# A nanobody against the loops and helix of an acylphosphatase

The binder covers a patch of *Alcanivorax borkumensis* acylphosphatase where two loops lie beside a helix. One loop is rich in glycine, the other is largely nonpolar, and the helix adds charged, polar and aromatic side chains.

Target sequence: MTTKHVLVSGIVQGVGYRAWARQEATRRNLTGWVRNCADGRVEALLEGEADAVDDMLNAMHQGPALAQVDRILVEEGNNDDDGPRSTHFEVT

Starting nanobody (VHH): EVQLVESGGGLVQPGRSLTLSCAASGFTFSDFIMGWYRQAPGKQRELVAAIILGRANYADSVKGRFTISRDNAKNSIYLQMNSLRPEDTALYYCAAVKDNVYEEYWGQGTQVTVSS

The predicted pose of the binder on its target:
Amino acid sequence: MTTKHVLVSGIVQGVGYRAWARQEATRRNLTGWVRNCADGRVEALLEGEADAVDDMLNAMHQGPALAQVDRILVEEGNNDDDGPRSTHFEVT
Amino acid sequence: EVQLVESGGGLVQPGRSLTLSCAASGFTFSDFIMGWYRQAPGKQRELVAAIILGRANYADSVKGRFTISRDNAKNSIYLQMNSLRPEDTALYYCAAVKDNVYEEYWGQGTQVTVSS
């Protein structure tokens, strides 16, 4: 069980990135969330099996068809799910 | 039924121009982001141009030569391709993506071949 906190830069807002990420994370049995940041980036928390989290990260470098991902900053996520715990991957 | 129908492809000599069109139906056109992709034989599909949040975005390889435009009244997008080069040879696809609910649709493609 692995948790990663990621920040995605590029042309990633307004291109279906969050909805795409929810679908792909759900398909991989990941939990967490994704949101748009005010600075134009997309922020996500990915939690699940290590191989599934890594596979999701690889997919996020491509994103949906019209996204242009420039960079993904990856940090170890905290294991503290101190907000309402989701049993799913959510768009917030 | 969602349909994206590309047209305007063909065989042209280097340096010539083509205009591609994509006519959309079966969805509320204003809800979708639209763009053009291309795929050359043996290569991965690449984004060519898209209109995102009212702004045109282009692949580096086509900047200054290609222009994307959108006409909401005709439910269509266009790609004006000038100064065509052999490396522009590819199957050109129209794509439509909805931001808030992931929906992604593709046309069948129109072939552009640039050769002497």

On the target, the glycine-rich loop presents I11, Q13, G14, V15 and G16. The helix contributes Y17, R18, A19, W20 and Q23, and the nonpolar loop runs through P64, A65, L66, A67 and Q68. Numbering is sequential along each chain and follows no antibody scheme.

All structures and outcomes here come from a predictive model, and no binding has been measured. Each candidate makes one or more substitutions in the current lead, the best binder so far, and is compared with it.

## The helix and the glycine-rich loop

What does Y102L do in CDR3, where the binder's tyrosine rests against target A19, W20, Q23 and P64? The substitution is predicted to be damaging, and the starting design remains the current lead. No reliable pose emerges, but leucine may lack the reach and flat surface needed to span the helix and the neighboring loop.

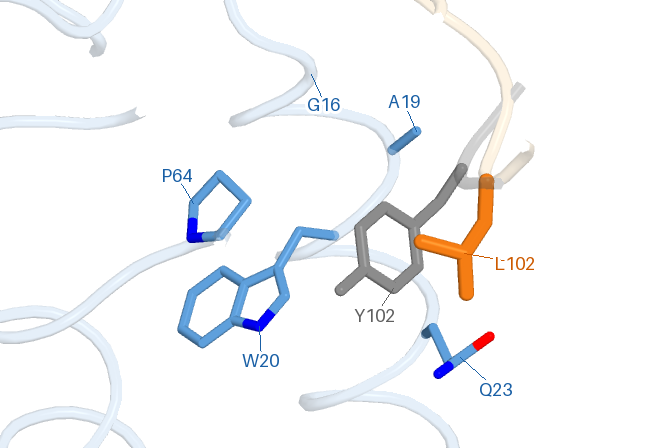
Y102L is shown near target G16, A19, W20, Q23 and P64, with the old side chain in gray, the new one in orange and target residues in blue. These views use one predicted model apiece and draw its polar contacts as dashes; the text counts only contacts that most of the models share.

How does I33S fare in CDR1, where isoleucine lies against target V15 and L66? It is predicted to be advantageous and joins the current lead. S33 hydrogen-bonds to the backbone of target G14, which also gains packing from binder I52 and L53 and a hydrogen bond from binder D99. A small polar side chain probably lets this loop settle closer.

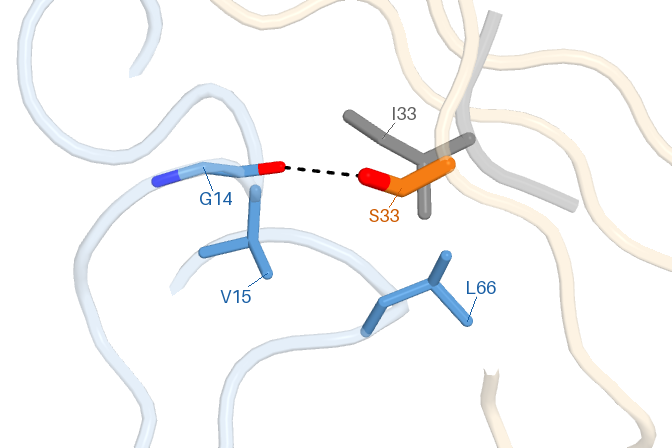
I33S is shown beside target G14, V15 and L66.

What follows from D99A, given that this CDR3 aspartate hydrogen-bonds to the backbone of target G14, V15 and G16 and forms a salt bridge with target R18? The change is predicted to be damaging, so D99 stays. Alanine retains only packing against target G14, and the missing polar interactions likely account for the cost.

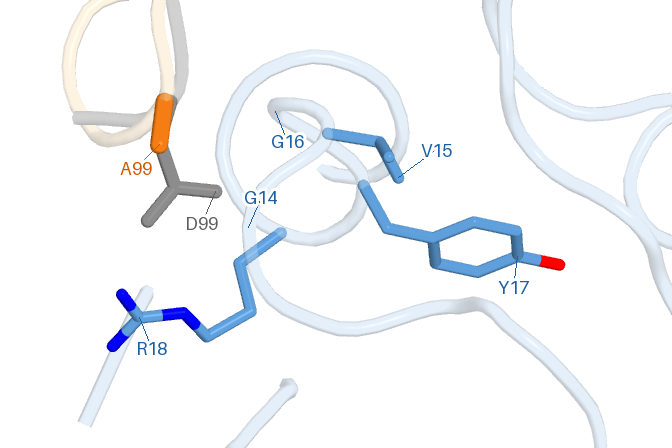
D99A is shown with target G14 through R18.

## The nonpolar loop and its neighbors

What happens with A95I/E104K, where binder A95 only grazes target L66 and binder E104 contacts target A65 and hydrogen-bonds to its backbone? The pair is predicted to be advantageous, and both substitutions are carried forward. Binder I95 and L47 now pack against target L66, while K104 hardly reaches target A65. Better burial of the leucine plausibly outweighs the lost hydrogen bond, although this candidate cannot separate the two effects.

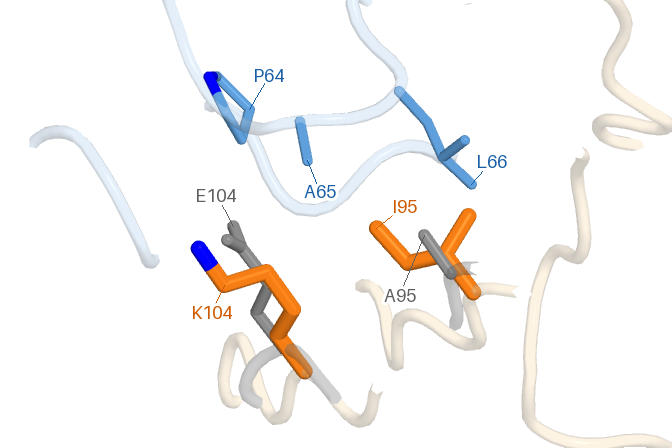
A95I/E104K is shown near target P64, A65 and L66.

How does the binder respond to G35Y/D99Y, when G35 sits at the edge of target L66 and D99 engages the target's glycine-rich loop and R18? This candidate is predicted to be severely damaging and is set aside. It has no dependable pose. Crowding at position 35 and loss of the carboxylate at position 99 could each contribute.

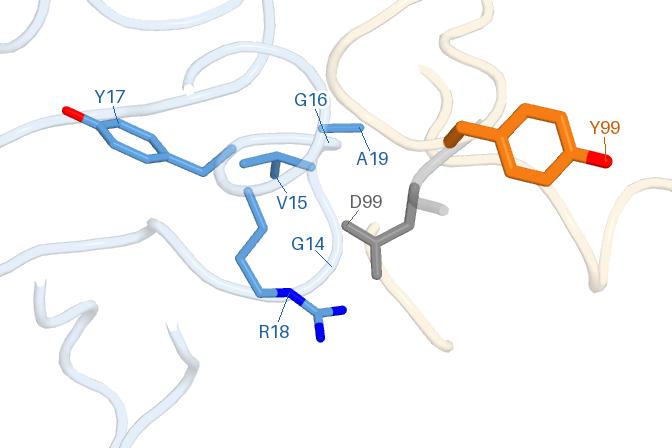
D99Y is laid onto the earlier design's pose beside target G14 through A19.

What about S33Y, replacing the serine that hydrogen-bonds to the backbone of target G14? The prediction is strongly damaging, and S33 stays. The candidate cannot be placed with confidence, but with serine ahead of isoleucine and tyrosine far behind serine, space here appears limited.

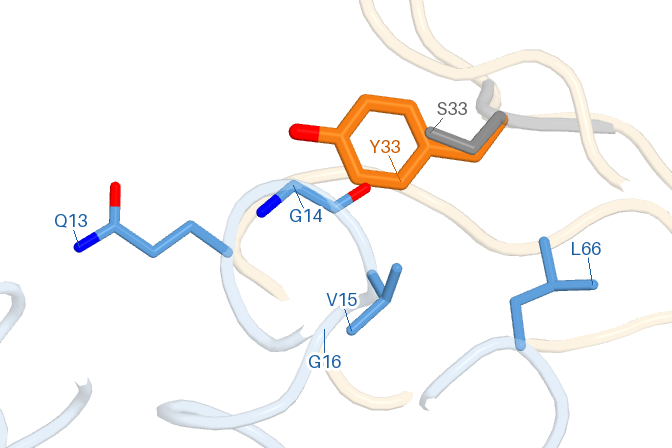
S33Y is overlaid on the earlier design's pose near target Q13 through G16 and L66.

Where does V97L/N100M rank, given that binder V97 packs against target L66 and binder N100 just brushes target A19? It is predicted to be damaging, and neither substitution is kept. L97 reaches target V15 as well as L66, and M100 lies against target R18. These added contacts do not explain the decline.

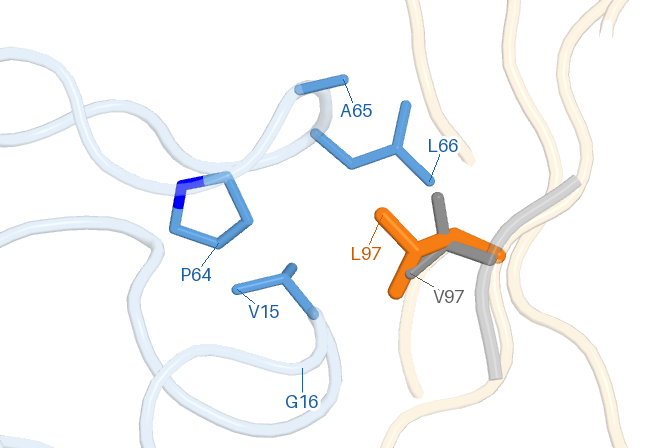
V97L is shown among target V15, G16, P64, A65 and L66.

What comes of I52V/K98S, where I52 in CDR2 rests on target G14 and V15 and K98 in CDR3 scarcely meets target G16? Together they are predicted to be advantageous, and both enter the current lead. V52 keeps the old contacts and adds target I11, while S98 remains peripheral. Binder L53 gains target Q13 and binder V97 gains target V15, though binder L47 leaves target L66. The smaller side chains may seat the glycine-rich loop better, but neither can be credited alone.

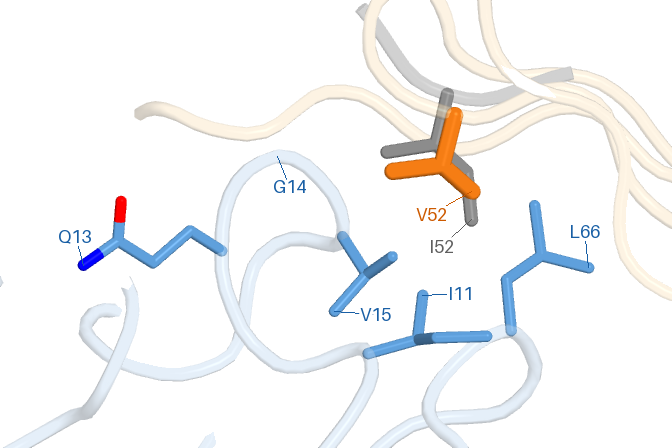
I52V is shown with target I11, Q13, G14, V15 and L66.

What is the effect of G35R/Y58F, at binder positions that lightly touch target L66 and Q68, respectively? The pair is predicted to be highly damaging and is dropped. No trustworthy pose is available. Inserting a long, charged arginine near a nonpolar loop seems a likelier cause than removing a hydroxyl, though neither is tested separately.

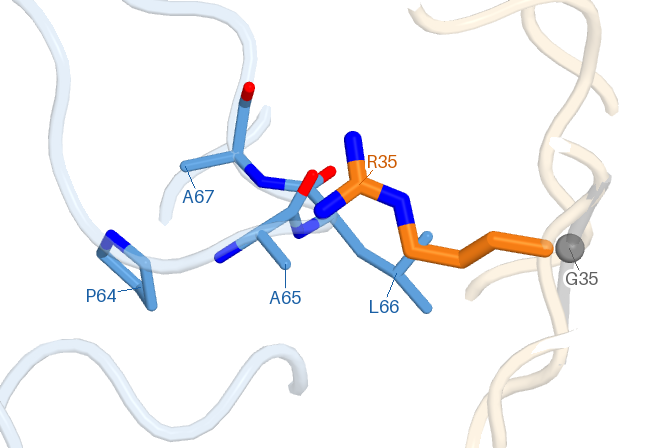
G35R is laid onto the earlier design's pose beside target P64 through A67.

## CDR2 and CDR3 across both loops

What does D99L do at the aspartate that bonds to the target's G14 to G16 backbone and pairs with its R18? It is predicted to be severely damaging, leaving the current lead unchanged. Leucine packs only against target G14. Binder L47 regains target L66, but binder V97 loses target V15. Leucine branches much as aspartate does, which suggests that the position depends on charge and hydrogen bonding more than on shape.

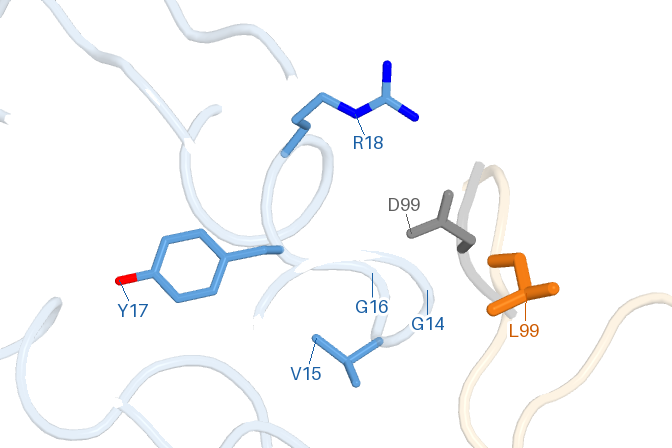
D99L is shown alongside target G14 through R18.

How does S98T compare, given the serine's marginal contact with target V15 and G16? It is predicted to be tolerated, with essentially no change, and the current lead keeps S98. Threonine is just as loosely associated with those residues, so its extra methyl group probably has little to gain or disturb.

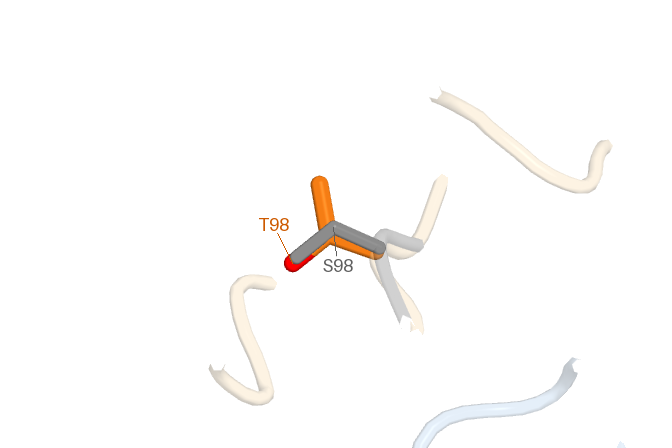
S98T is shown with no target residue close enough to be drawn.

What results from V52G/I95A, where binder V52 covers target I11, G14 and V15 and binder I95 meets target L66? The combination is predicted to be strongly damaging, and both old residues stay. Although no reliable pose results, trimming these side chains would presumably remove nonpolar support from both target loops at once.

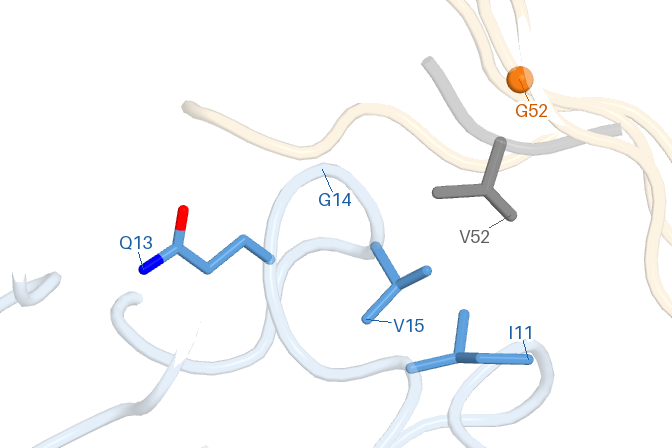
V52G is overlaid on the earlier design's pose near target I11, Q13, G14 and V15.

And I95T by itself, at the isoleucine that lies against target L66? This substitution is predicted to be damaging and is not kept. Threonine still contacts target L66, but binder V97 loses its packing against target V15. A shorter, partly polar side chain is probably a poorer partner for leucine, in line with both candidates that exchange alanine and isoleucine here.

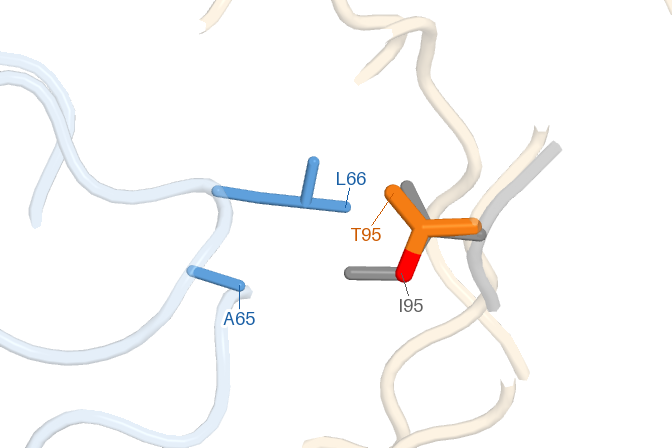
I95T is shown next to target A65 and L66.

What if D99T/N100D moves the acidic side chain along by one, from the position that holds the target's loop backbone and R18 to one that skims target A19? The move is predicted to be highly damaging and is rejected. D100 takes over the salt bridge with target R18, but T99 merely packs against target G14, and binder L53 loses target Q13. Charge pairing alone apparently cannot replace the backbone hydrogen bonds.

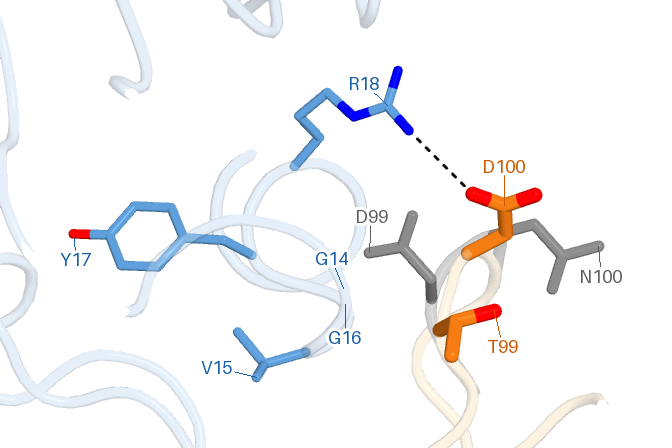
D99T/N100D is shown with target G14 through R18.

## The helix face and the adjoining loops

How does Y102H fare, now that the tyrosine packs against target G16, A19, W20 and P64 and hydrogen-bonds to the backbone of target A65? Histidine is predicted to be damaging, so Y102 remains. The new ring contacts target A19, W20 and Q23, all in the helix. It seems too short to reach the nonpolar loop as well.

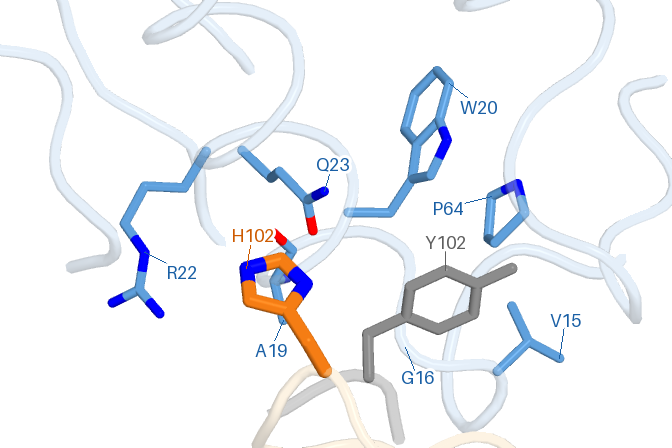
Y102H is shown near target V15, G16, A19, W20, R22, Q23 and P64.

What does G35Y do on its own, at the glycine that just reaches target L66? It is predicted to be severely damaging, and glycine is retained. The model finds no convincing pose. This substitution is therefore enough for a large penalty without any change at binder D99, likely because there is no room for a bulky side chain.

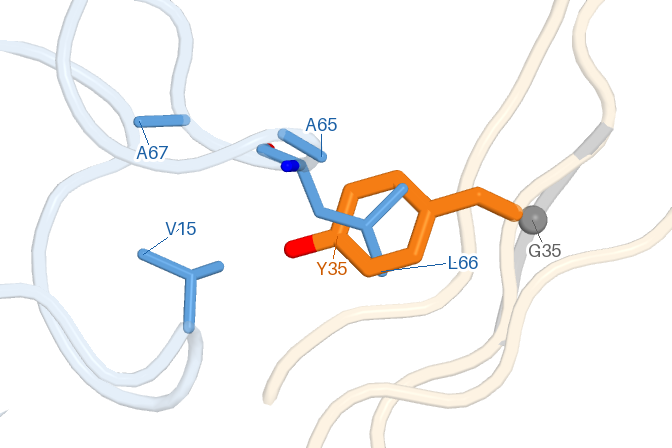
G35Y is laid onto the earlier design's pose among target V15, A65, L66 and A67.

What happens with V101W/Y102W, where binder V101 grazes target A19 and Q23 and binder Y102 links the target's helix to its P64 and A65? The prediction is strongly damaging, and neither tryptophan is carried forward. W101 packs against target A19, W20 and P64 and hydrogen-bonds to target Q23, while W102 makes only a glancing contact with target R22. W101 thus takes over much of the tyrosine's site without its backbone hydrogen bond, perhaps at the cost of rearranging CDR3.

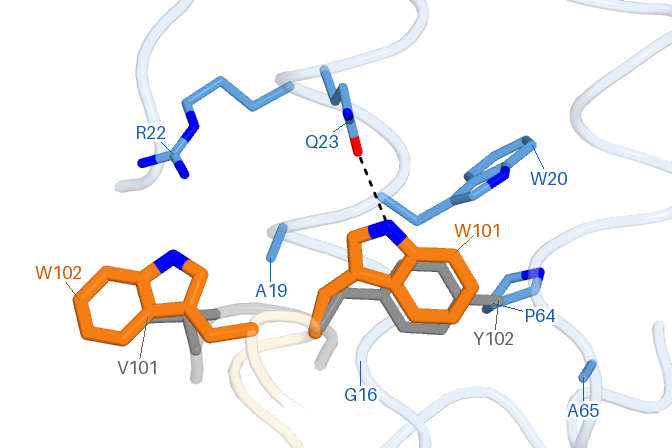
V101W/Y102W is shown with target G16, A19, W20, R22, Q23, P64 and A65.

How does D99A behave in the current lead, whose aspartate still bonds to the target's G14 to G16 backbone and R18? Here it is predicted to be severely damaging, a larger penalty than in the earlier background, and D99 stays. Alanine again packs only against target G14, and binder V97 also loses target V15. The surrounding packing may now depend more on the aspartate holding the loop in place.

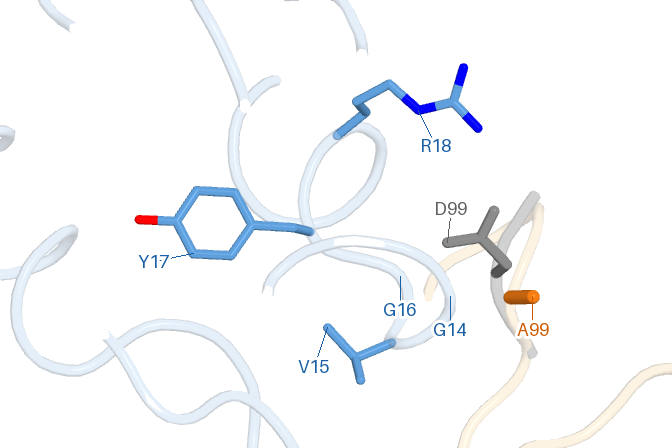
D99A is shown beside target G14, V15, G16, Y17 and R18.

Where does N57S/V101I stand, given that binder N57 rests on target I11 and binder V101 lies at the fringe of target A19 and Q23? The pair is predicted to be tolerated, about level with the current lead, and is not adopted. S57 trades the old packing for a hydrogen bond to target Q68, while I101 stays peripheral. The exchange may simply be an even one.

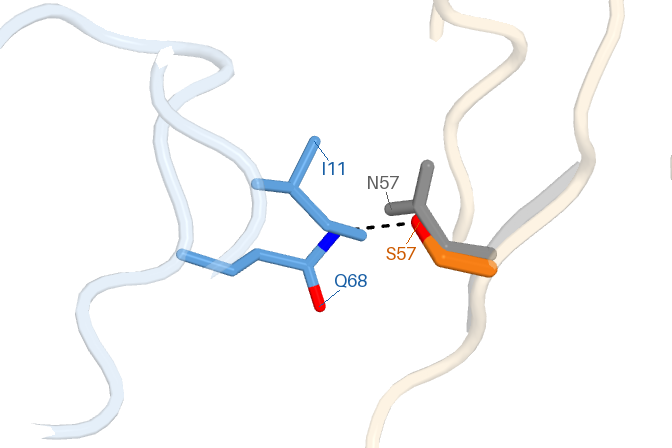
N57S is shown with target I11 and Q68.

## The whole interface

The best design overall carries I33S/I52V/A95I/K98S/E104K, a combination predicted to be strongly advantageous relative to the start.

Final nanobody: EVQLVESGGGLVQPGRSLTLSCAASGFTFSDFSMGWYRQAPGKQRELVAAIVLGRANYADSVKGRFTISRDNAKNSIYLQMNSLRPEDTALYYCIAVSDNVYEKYWGQGTQVTVSS

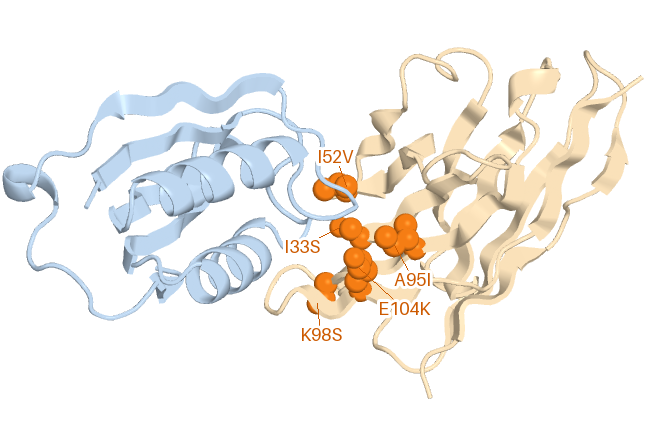
The final complex is shown with the target in pale blue, the binder in pale orange and the side chains that differ from the start as orange spheres.

At the target's glycine-rich loop, the predictions favor short polar side chains that can reach its backbone. Aspartate at binder position 99 does this while also pairing with target R18, and every candidate that replaces it falls behind. Serine suits position 33. Binder V52 and L53 supply the nearby nonpolar packing.

At the nonpolar loop, the favored binder meets target L66 with branched hydrophobic residues, I95 and V97, and keeps glycine at position 35. Framework Y37 and L47 contact target A65 and Q68, respectively, although neither is varied. At the helix, the preferred residue is tyrosine at binder position 102, which lies against target A19 and W20 while hydrogen-bonding to the backbone of target A65.

Modest changes appear acceptable at binder positions 57, 98 and 101. The predictions argue against bulk at 33 or 35, stripping the side chains from 52 and 95 together, threonine at 95, moving the carboxylate away from 99, and replacing the tyrosine at 102 with a residue that cannot span both helix and loop.